The target was the Asp23/Gls24 family envelope stress response protein from Spiroplasma.

Target sequence: MYITLEKNSLGDIQIEDQLIKKIIHKDIKSNIDETLNLDVRVVWEHETTLFINIVINIEDRNNFSIDQNKIINSTYELIKKTIGIQPKTVSVSFV

Starting nanobody, numbered sequentially along the chain: QVQLVESGGGLVQAGGSLRLSCAASRRTGYFVIDAWFRQAPGKEREFVAKIDNLDGTTTYGDSVKGRFTISRDNAEYLVYLQMDSLKPEDTAVYYCAALVLEFLGGKLRVNLYWGQGTQVTVSS

The two are predicted to dock like this:
């Protein structure tokens, strides 16, 4: 049993970015809508400027409803409260 | 920086129980994993228990399964190790550890913090 984190098998993903994605994913599913199928994308410019994109996978377009602003505002608040930085942007995309 | 302090160690008879606590000096960053390790004299540090704070799962070393329980008090920022059915073989210095995601020095980092340790002695 170990406490260390392992690098993603793809080799290109920083462990810190994976953790931010998991924290955001858990927050949205736990506090907004557990049924959402979503991915989180994280990008850094110059290691200090953080961009977050929340990608929501739509299964049934005829029965779809979501409050984008709630997701965006919740994600800004979460990142500031937990790790102490303000993301430059938080956006939502649909696929 | 985070400082971890264990408490609750002591001398106990075999078959008895103890509850260890781990307190953080401040809660900056996201505590991803909280864990307990132990080290008996002349032995390497041994994994005891962990809780993954992202999904809530707990994991135990084989020598303590069914006897020890890790838990967390989110309101007080405390991590506990409940140790039941203690054996002389559980005698060790017990350390808490935390894996913390934090933004320090202008960079996002994952840092591992250790406590100073608390002695547990189980007499026959």
């Amino acid at each position: 049993m170990y406490i260390t984190l392992e690098k993603n098998s793809l080799g290109d993903i920083q462990i810190e970015d994976q953790l931010i994605k998991k924290i955001i994913h858990k927050d949205i599913k736990s506090n907004i809508d557990e049924t959402l199928n979503l991915d989180v994308r994280v990008v850094w410019e110059h290691e200090t400027t953080l961009f977050i994109n929340i990608v929501i996978n739509i299964e049934d377009r005829n029965n779809f409803s979501i409050d984008q602003n709630k997701i965006i505002n919740s994600t800004y608040e979460l990142i500031k409260k937990t790790i102490g930085i303000q993301p430059k942007t938080v956006s939502v995309s649909f696929v | 920086q985070v400082q971890l302090v264990e408490s609750g160690g002591g001398l106990v008879q075999a078959g008895g129980s103890l509850r260890l606590s781990c307190a953080a000096s401040r809660r900056t960053g996201y505590f991803v994993i909280d864990a307990w390790f132990r080290q008996a004299p002349g032995k390497e540090r041994e994994f005891v228990a962990k809780i993954d704070n992202l999904d809530g799962t707990t994991t135990y070393g084989d020598s303590v399964k069914g006897r020890f329980t890790i838990s967390r008090d989110n309101a007080e920022y405390l991590v506990y190790l409940q140790m039941d059915s203690l054996k002389p073989e559980d005698t060790a210095v017990y350390y808490c550890a935390a894996l913390v995601l934090e933004f320090l020095g202008g960079k996002l980092r994952v840092n591992l913090y250790w406590g100073q340790g608390t002695q547990v002695t189980v007499s026959s």

All structures and binding outcomes here were predicted by computation, not measured.

## Trial 1: Positions 53 and 110

The binder received Asn53Val + Val110Ile. Asn53, in CDR2, had made a backbone hydrogen bond to target Lys26, and Val110, in CDR3, had touched target Glu16. Once both were introduced, predicted binding became weaker, so the starting design remained the current lead.

Ile110 reached target Ile15, Glu16 and Leu19, but Val53 only grazed Lys26. The lost hydrogen bond may have outweighed the added packing, though neither replacement was tested alone.

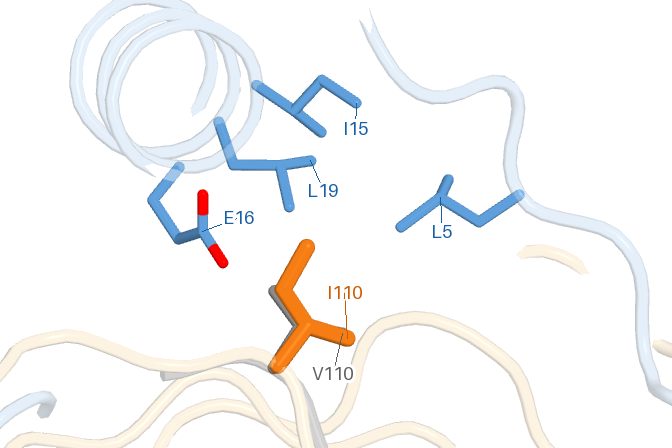
Val110Ile, with the old side chain gray, the new one orange, and target Ile15, Glu16 and Leu19 blue. Here and below, any dashes link polar atoms that lie close in one sampled model; the text follows the consensus of the predictions, so the two can differ.

## Trial 2: Four leucines

Leu54Gly + Leu99Phe + Leu101Val + Leu108Ile changed binder leucines whose target partners included Ile23, Leu5, Leu19 and Trp44, respectively. When modeled, the complex was greatly destabilized.

No reliable binding arrangement emerged. Shortening residues 54 and 101 may have removed nonpolar packing against the target's helices.

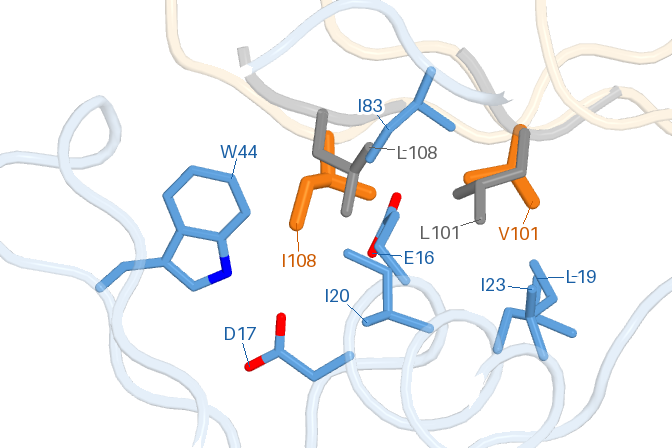
Leu108Ile + Leu101Val, overlaid on the earlier pose near target Leu19, Ile20 and Trp44.

## Trial 3: Position 54

Leu54Ile altered a CDR2 residue resting against target Lys22 and Ile23. Afterward, the binder was predicted to hold on about as tightly as the current lead, which was kept.

Ile54 retained both contacts and added target Lys26, while binder Asn53 lost its hydrogen bond there. Gain and loss may have canceled.

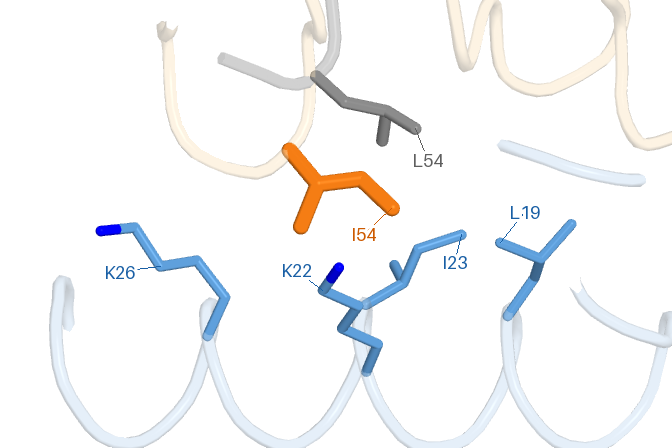
Leu54Ile beside target Lys22, Ile23 and Lys26.

## Trial 4: CDR1 and CDR3

Next came Gly29Leu + Leu99Trp + Leu101Met + Val110Asn. Gly29, in CDR1, had shared a backbone hydrogen bond with target Thr82, while the CDR3 residues had touched target Leu5, Glu16, Leu19 and Ile83. Built from the current lead, this variant was by far the weaker predicted binder.

Its placement was uncertain. Crowding at position 29 or 99 was one possible cause.

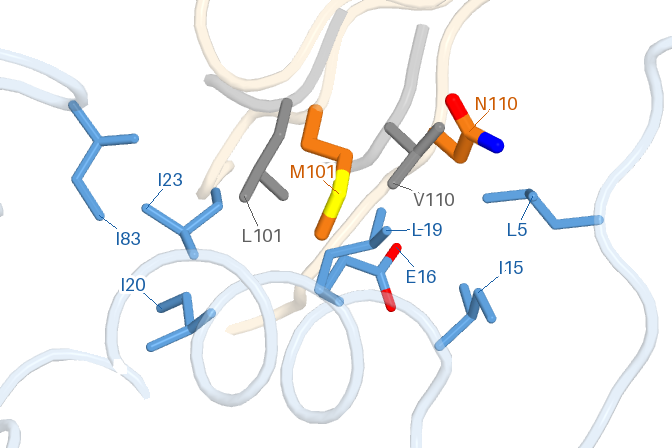
Leu101Met + Val110Asn, superimposed on the earlier pose near target Glu16, Leu19 and Ile83.

## Trial 5: Positions 33 and 103

Ile33Asn + Phe103Ile changed a CDR1 residue without a steady partner and a CDR3 ring lying against target Trp44 and Ile85. When the pair was introduced, the modeled complex was weaker.

Ile103 kept Ile85 but lost Trp44, and the hydrogen bonds from binder Gly29 and Asn53 disappeared. A new salt bridge from binder Lys107 to target Glu47 apparently could not compensate.

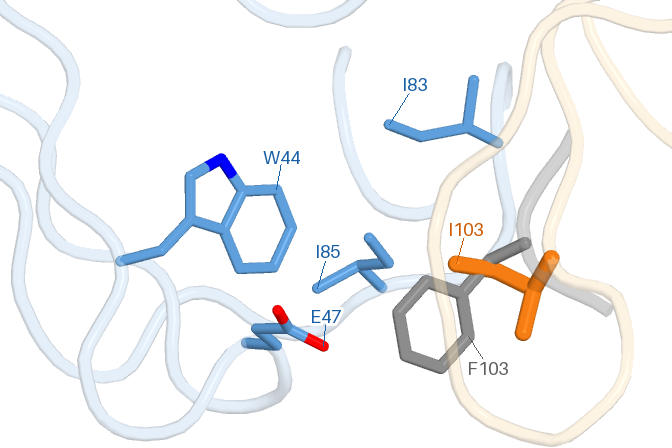
Phe103Ile near target Trp44, Glu47 and Ile85.

## Trial 6: Positions 99 and 108

In Leu99Ile + Leu108Ile, the first leucine had touched target Leu5, and the second target Glu16, Ile20 and Trp44. With both replacements in place, the binder was predicted to bind much as before, and neither was carried forward.

The isoleucines kept those partners, and binder Tyr30 gained a backbone hydrogen bond with target Thr82. Both sites seemed to tolerate different branching at the same size.

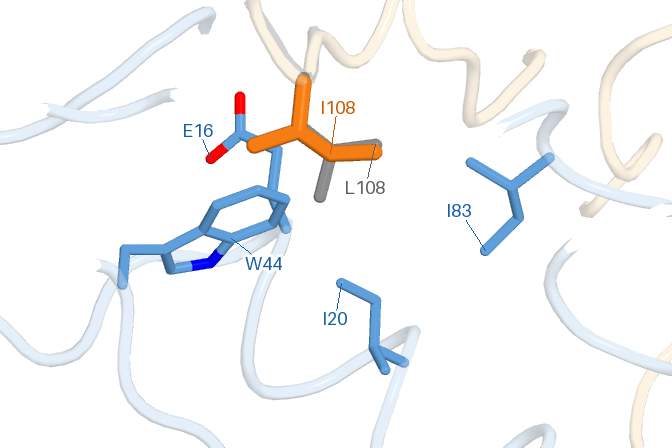
Leu108Ile among target Glu16, Ile20 and Trp44.

## Trial 7: Position 101

Leu101Tyr replaced a CDR3 side chain nestled against target Glu16, Leu19 and Ile83. Once it was introduced, the nanobody became a far weaker predicted binder.

No dependable pose was found. The long, rigid ring and its hydroxyl probably fitted poorly among these helical residues.

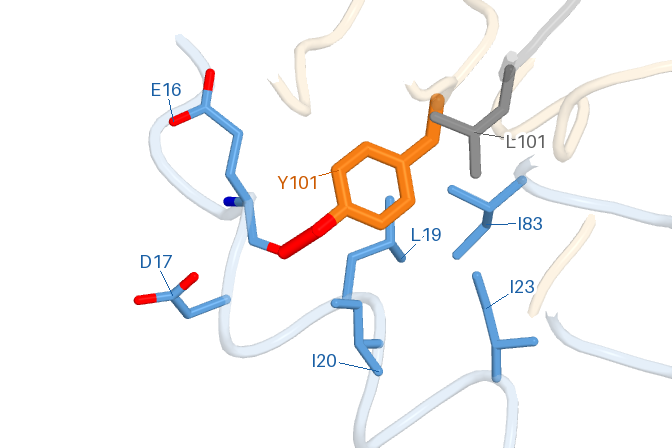
Leu101Tyr with target Glu16, Leu19 and Ile83.

## Trial 8: Two aromatic residues

Tyr30Asp + Phe103Tyr changed the binder's rings against target Ile23 and Thr82, and against Trp44 and Ile85, respectively. When this was modeled, the complex was severely destabilized.

The binder could not be placed reliably. Both replacements added polarity against largely nonpolar surfaces, so either might have been responsible.

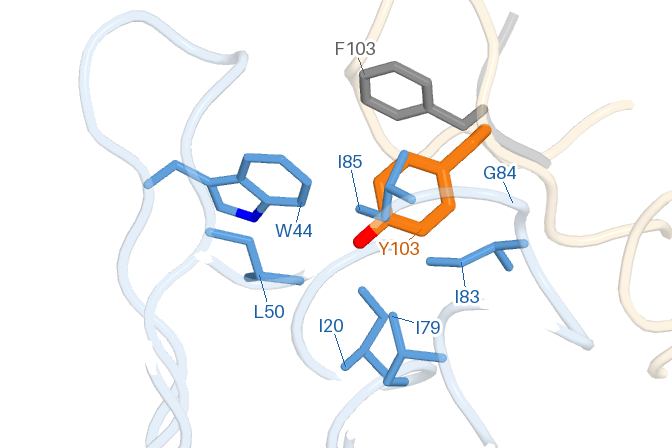
Phe103Tyr, overlaid on the earlier pose near target Trp44, Ile83 and Ile85.

## Trial 9: Position 99

Leu99Glu put a carboxylate where the binder had touched target Leu5. Afterward, the binder was predicted to hold on more tightly than the current lead, and it took over that role.

Glu99 lay against target Ile3 and Thr4, hydrogen-bonding to Thr4 and to the backbones of Thr4 and Leu5. The end of this strand apparently offered polar groups that neither leucine nor isoleucine could satisfy.

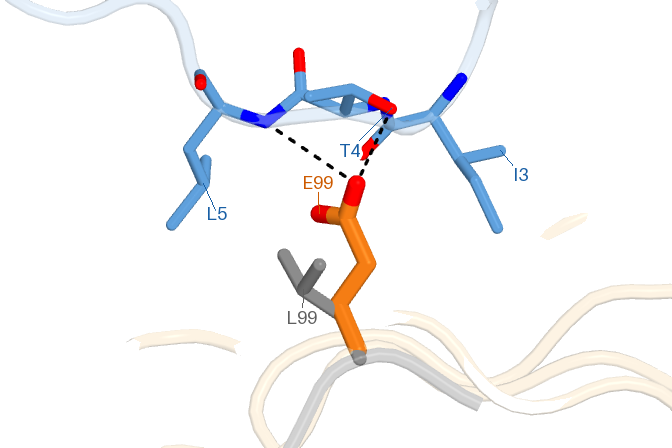
Leu99Glu beside target Ile3, Thr4 and Leu5.

## Trial 10: Position 110

Val110His replaced a valine that only brushed target Glu16 and Leu19. Built from the current lead, the variant was the weaker predicted binder.

His110 touched both more fully, and binder Phe103 gained packing and a backbone hydrogen bond with target Ile83. These gains did not explain the decline.

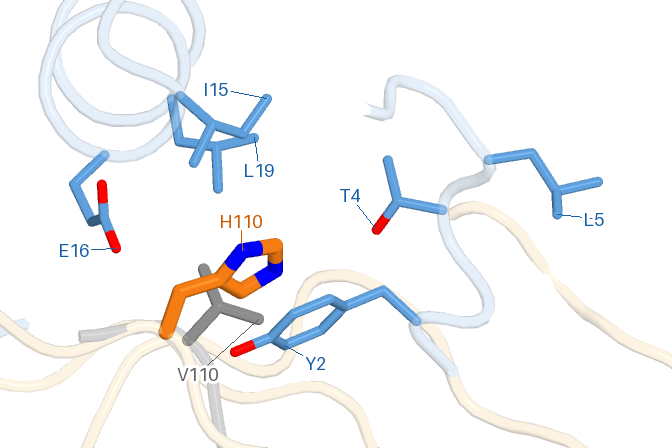
Val110His near target Ile15, Glu16 and Leu19.

## Trial 11: Polar side chains in all three loops

Gly29Asn + Leu54Asn + Leu108Asn + Val110Glu changed the glycine bonded to target Thr82, two leucines covering target residues including Ile23, Ile20 and Trp44, and the lightly engaged valine. When these were introduced, the predicted complex was far weaker.

No trustworthy arrangement remained. The asparagines may have sacrificed hydrophobic packing, and binder Glu110 may have repelled target Glu16.

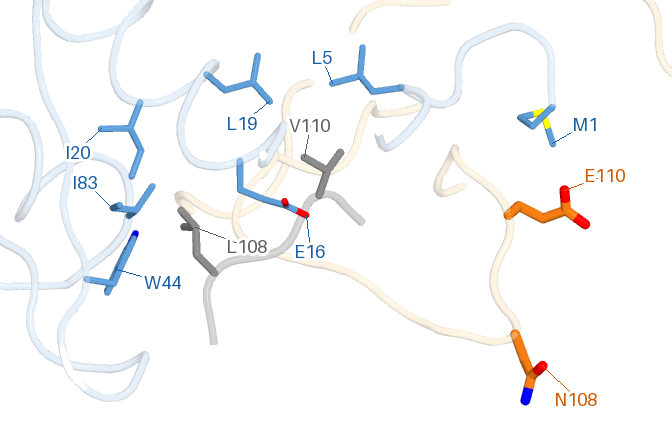
Leu108Asn + Val110Glu, superimposed on the earlier pose near target Glu16, Ile20 and Trp44.

## Trial 12: Peripheral positions

Asp34Thr + Gly105Arg + Lys107Arg + Val110Thr altered three binder residues without steady contacts and the valine skimming target Glu16 and Leu19. With these in place, the binder was expected to bind more loosely.

Thr110 made a backbone hydrogen bond to target Glu16, and the other three stayed unengaged. Binder Leu101 lost contact with target Ile83, a possible cost that could not be traced to one replacement.

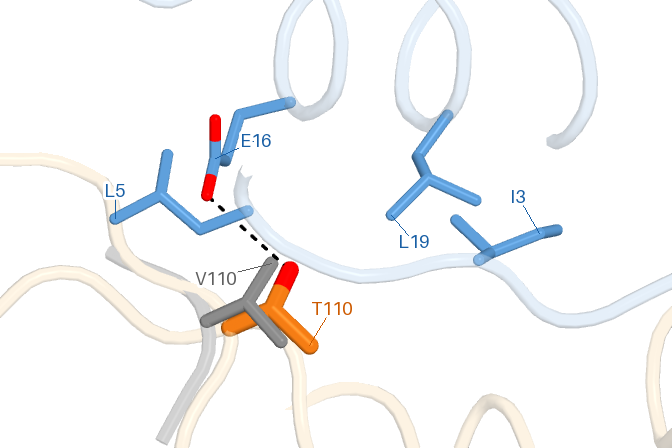
Val110Thr near target Leu5, Glu16 and Leu19.

## Trial 13: Positions 34, 54, 103 and 110

Asp34Thr + Leu54Ile + Phe103Trp + Val110Arg spanned all three loops. Asp34 had lacked a steady partner; Leu54 had touched target Lys22 and Ile23, Phe103 target Trp44 and Ile85, and Val110, faintly, target Glu16 and Leu19. Once these were introduced, the nanobody became a tighter predicted binder and the current lead.

Trp103 kept its partners and added target Thr48, Ile83 and Gly84, with a backbone hydrogen bond to Ile83. Arg110 met target Ile15, and Ile54 reached target Lys26. Binder Asp52 and Asp55 formed salt bridges with target Lys22, although binder Asn53 and Glu99 each lost a hydrogen bond. The broader ring and the charge pairs plausibly helped, but this trial isolated no replacement.

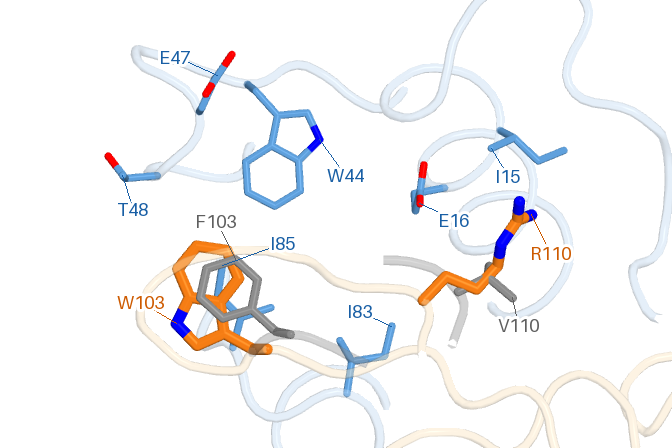
Phe103Trp + Val110Arg with target Ile15, Trp44, Thr48 and Ile83.

## Trial 14: Positions 33 and 35

Ile33Thr + Ala35Ser placed hydroxyls in CDR1, where both old residues had touched target Ile3, and Ile33 also Thr4. When modeled, the complex was stabilized, and this variant became the current lead.

Neither new residue held a steady contact. However, binder Arg110 gained a backbone hydrogen bond with target Leu5, Glu99 shifted its packing from target Thr4 to Leu5, and binder Gln1 met target Tyr2. Releasing the CDR1 contacts may have let the target's N-terminal segment settle against CDR3.

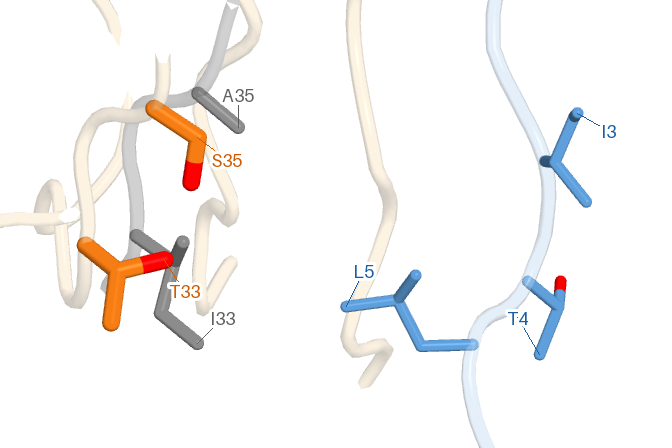
Ile33Thr + Ala35Ser with target Ile3, Thr4 and Leu5.

## Trial 15: Positions 29 and 108

Gly29Leu + Leu108His changed the glycine bonded to target Thr82 and the leucine against target Glu16 and Trp44. When both were introduced, the computed complex was much weaker.

The pose was unresolved. A side chain at 29 might have strained the loop, or the polar histidine might have suited Trp44 poorly.

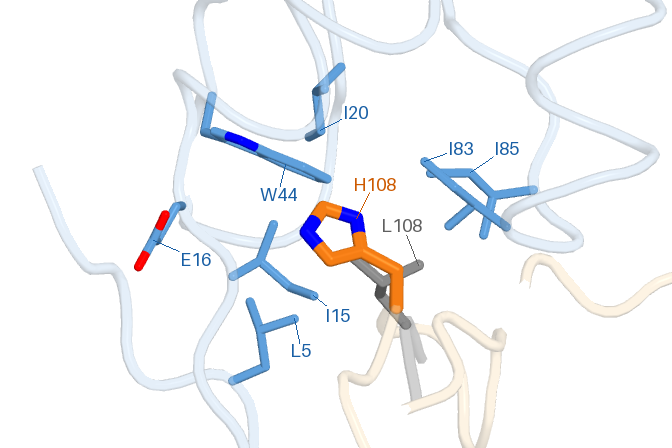
Leu108His with target Glu16, Ile20 and Trp44.

## Trial 16: Positions 29, 30, 106 and 110

Next came Gly29His + Tyr30Leu + Gly106Ala + Arg110Ser. The CDR1 pair had engaged target Thr82 and Ile23, and Gly106 had grazed target Thr48. Arg110 by now lay along target Leu5, Ile15 and Glu16, forming a salt bridge with the last. With these replacements, the binder was predicted to bind far more loosely.

No new contacts could be assigned. Serine could not have kept the salt bridge, but disturbing CDR1 may also have mattered.

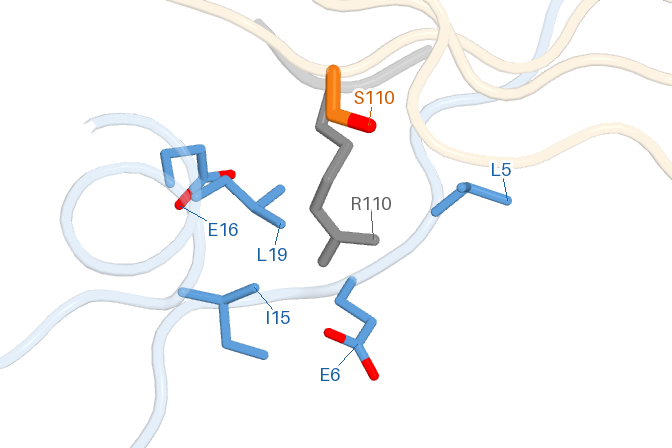
Arg110Ser, overlaid on the earlier pose near target Leu5, Ile15 and Glu16.

## Trial 17: Valine at 110

Arg110Val alone restored the starting residue where arginine had engaged target Leu5, Ile15 and Glu16. Afterward, the binder was predicted to hold on more loosely than the current lead.

Val110 made only glancing contact with target Glu16 and Leu19. The pose shifted, and binder Trp103 lost target Thr48 and Gly84. This isolated a contribution from arginine, probably through its combination of reach and positive charge.

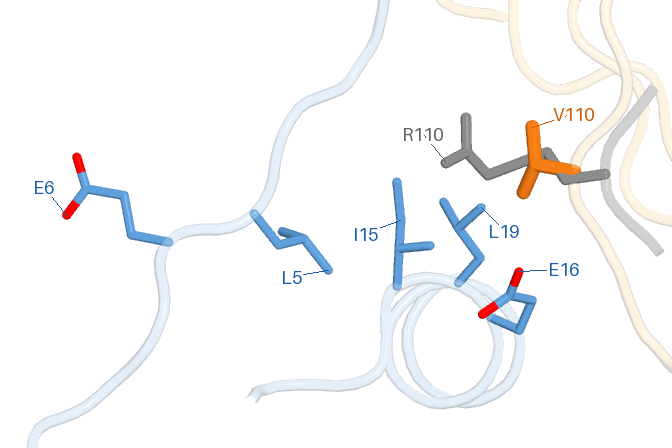
Arg110Val near target Leu5, Ile15 and Glu16.

## Trial 18: Positions 34, 52, 103 and 110

Thr34Asp + Asp52Asn + Trp103Phe + Arg110Val restored three starting residues and neutralized the aspartate paired with target Lys22. Thr34 had been unengaged, Trp103 had covered the patch around target Trp44, and Arg110 had paired with target Glu16. Built from the current lead, this variant was much the weaker predicted binder.

The pose shifted, both salt bridges vanished, and Phe103 touched only target Trp44 and Ile85. The drop exceeded that for Arg110Val alone, suggesting that the other replacements together added a cost.

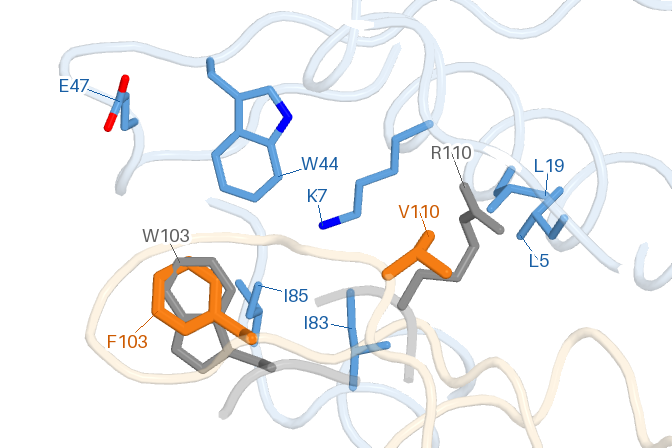
Trp103Phe + Arg110Val with target Leu5, Trp44 and Ile85.

## Trial 19: Positions 29, 52, 102 and 110

Gly29Leu + Asp52Asn + Glu102Phe + Arg110Asn changed the glycine bonded to target Thr82, salt-bridge partners of target Lys22 and Glu16, and a glutamate skimming target Ile83. Once these were introduced, predicted binding became far weaker.

No convincing placement emerged. Losing the charge pairs was a plausible cause, as was replacing Gly29.

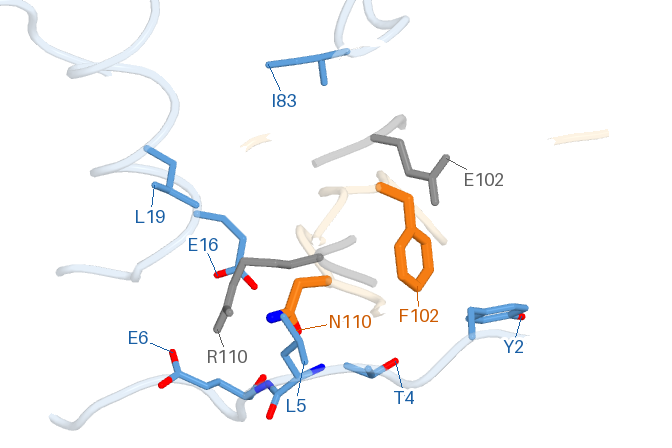
Arg110Asn + Glu102Phe, superimposed on the earlier pose near target Leu5, Glu16 and Ile83.

## The resulting design

The best design came from trial 14 and was predicted to bind far better than the start. It carried Ile33Thr + Asp34Thr + Ala35Ser + Leu54Ile + Leu99Glu + Phe103Trp + Val110Arg.

Final sequence: QVQLVESGGGLVQAGGSLRLSCAASRRTGYFVTTSWFRQAPGKEREFVAKIDNIDGTTTYGDSVKGRFTISRDNAEYLVYLQMDSLKPEDTAVYYCAAEVLEWLGGKLRRNLYWGQGTQVTVSS

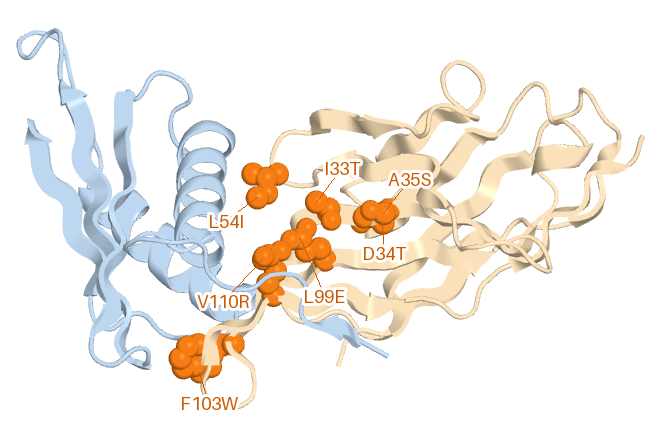
The final complex, with the target pale blue, the binder pale orange, and side chains differing from the start as orange spheres.

## What this target wanted

The predictions favored an interface carried mainly by CDR3. Single replacements supported glutamate at 99, beside target Thr4 and Leu5; leucine at 101, against target Glu16 and Ile83; and long, positive arginine at 110, paired with target Glu16. Combined replacements suggested a broad tryptophan at 103 and leucine or isoleucine at 108, both against target Trp44.

Elsewhere, the favored binder kept Gly29 and Tyr30 at target Thr82, leucine or isoleucine at 54 against target Ile23, and acidic residues at 52 and 55 facing target Lys22. Small polar residues at 33 and 35 were favored as a pair.

The predictions argued against tyrosine at 101 and histidine or valine at 110. Variants that replaced Gly29 or Tyr30, neutralized Asp52 or made position 108 polar also fared very poorly, although those changes always came with others. Added contacts alone were an unreliable guide to predicted binding.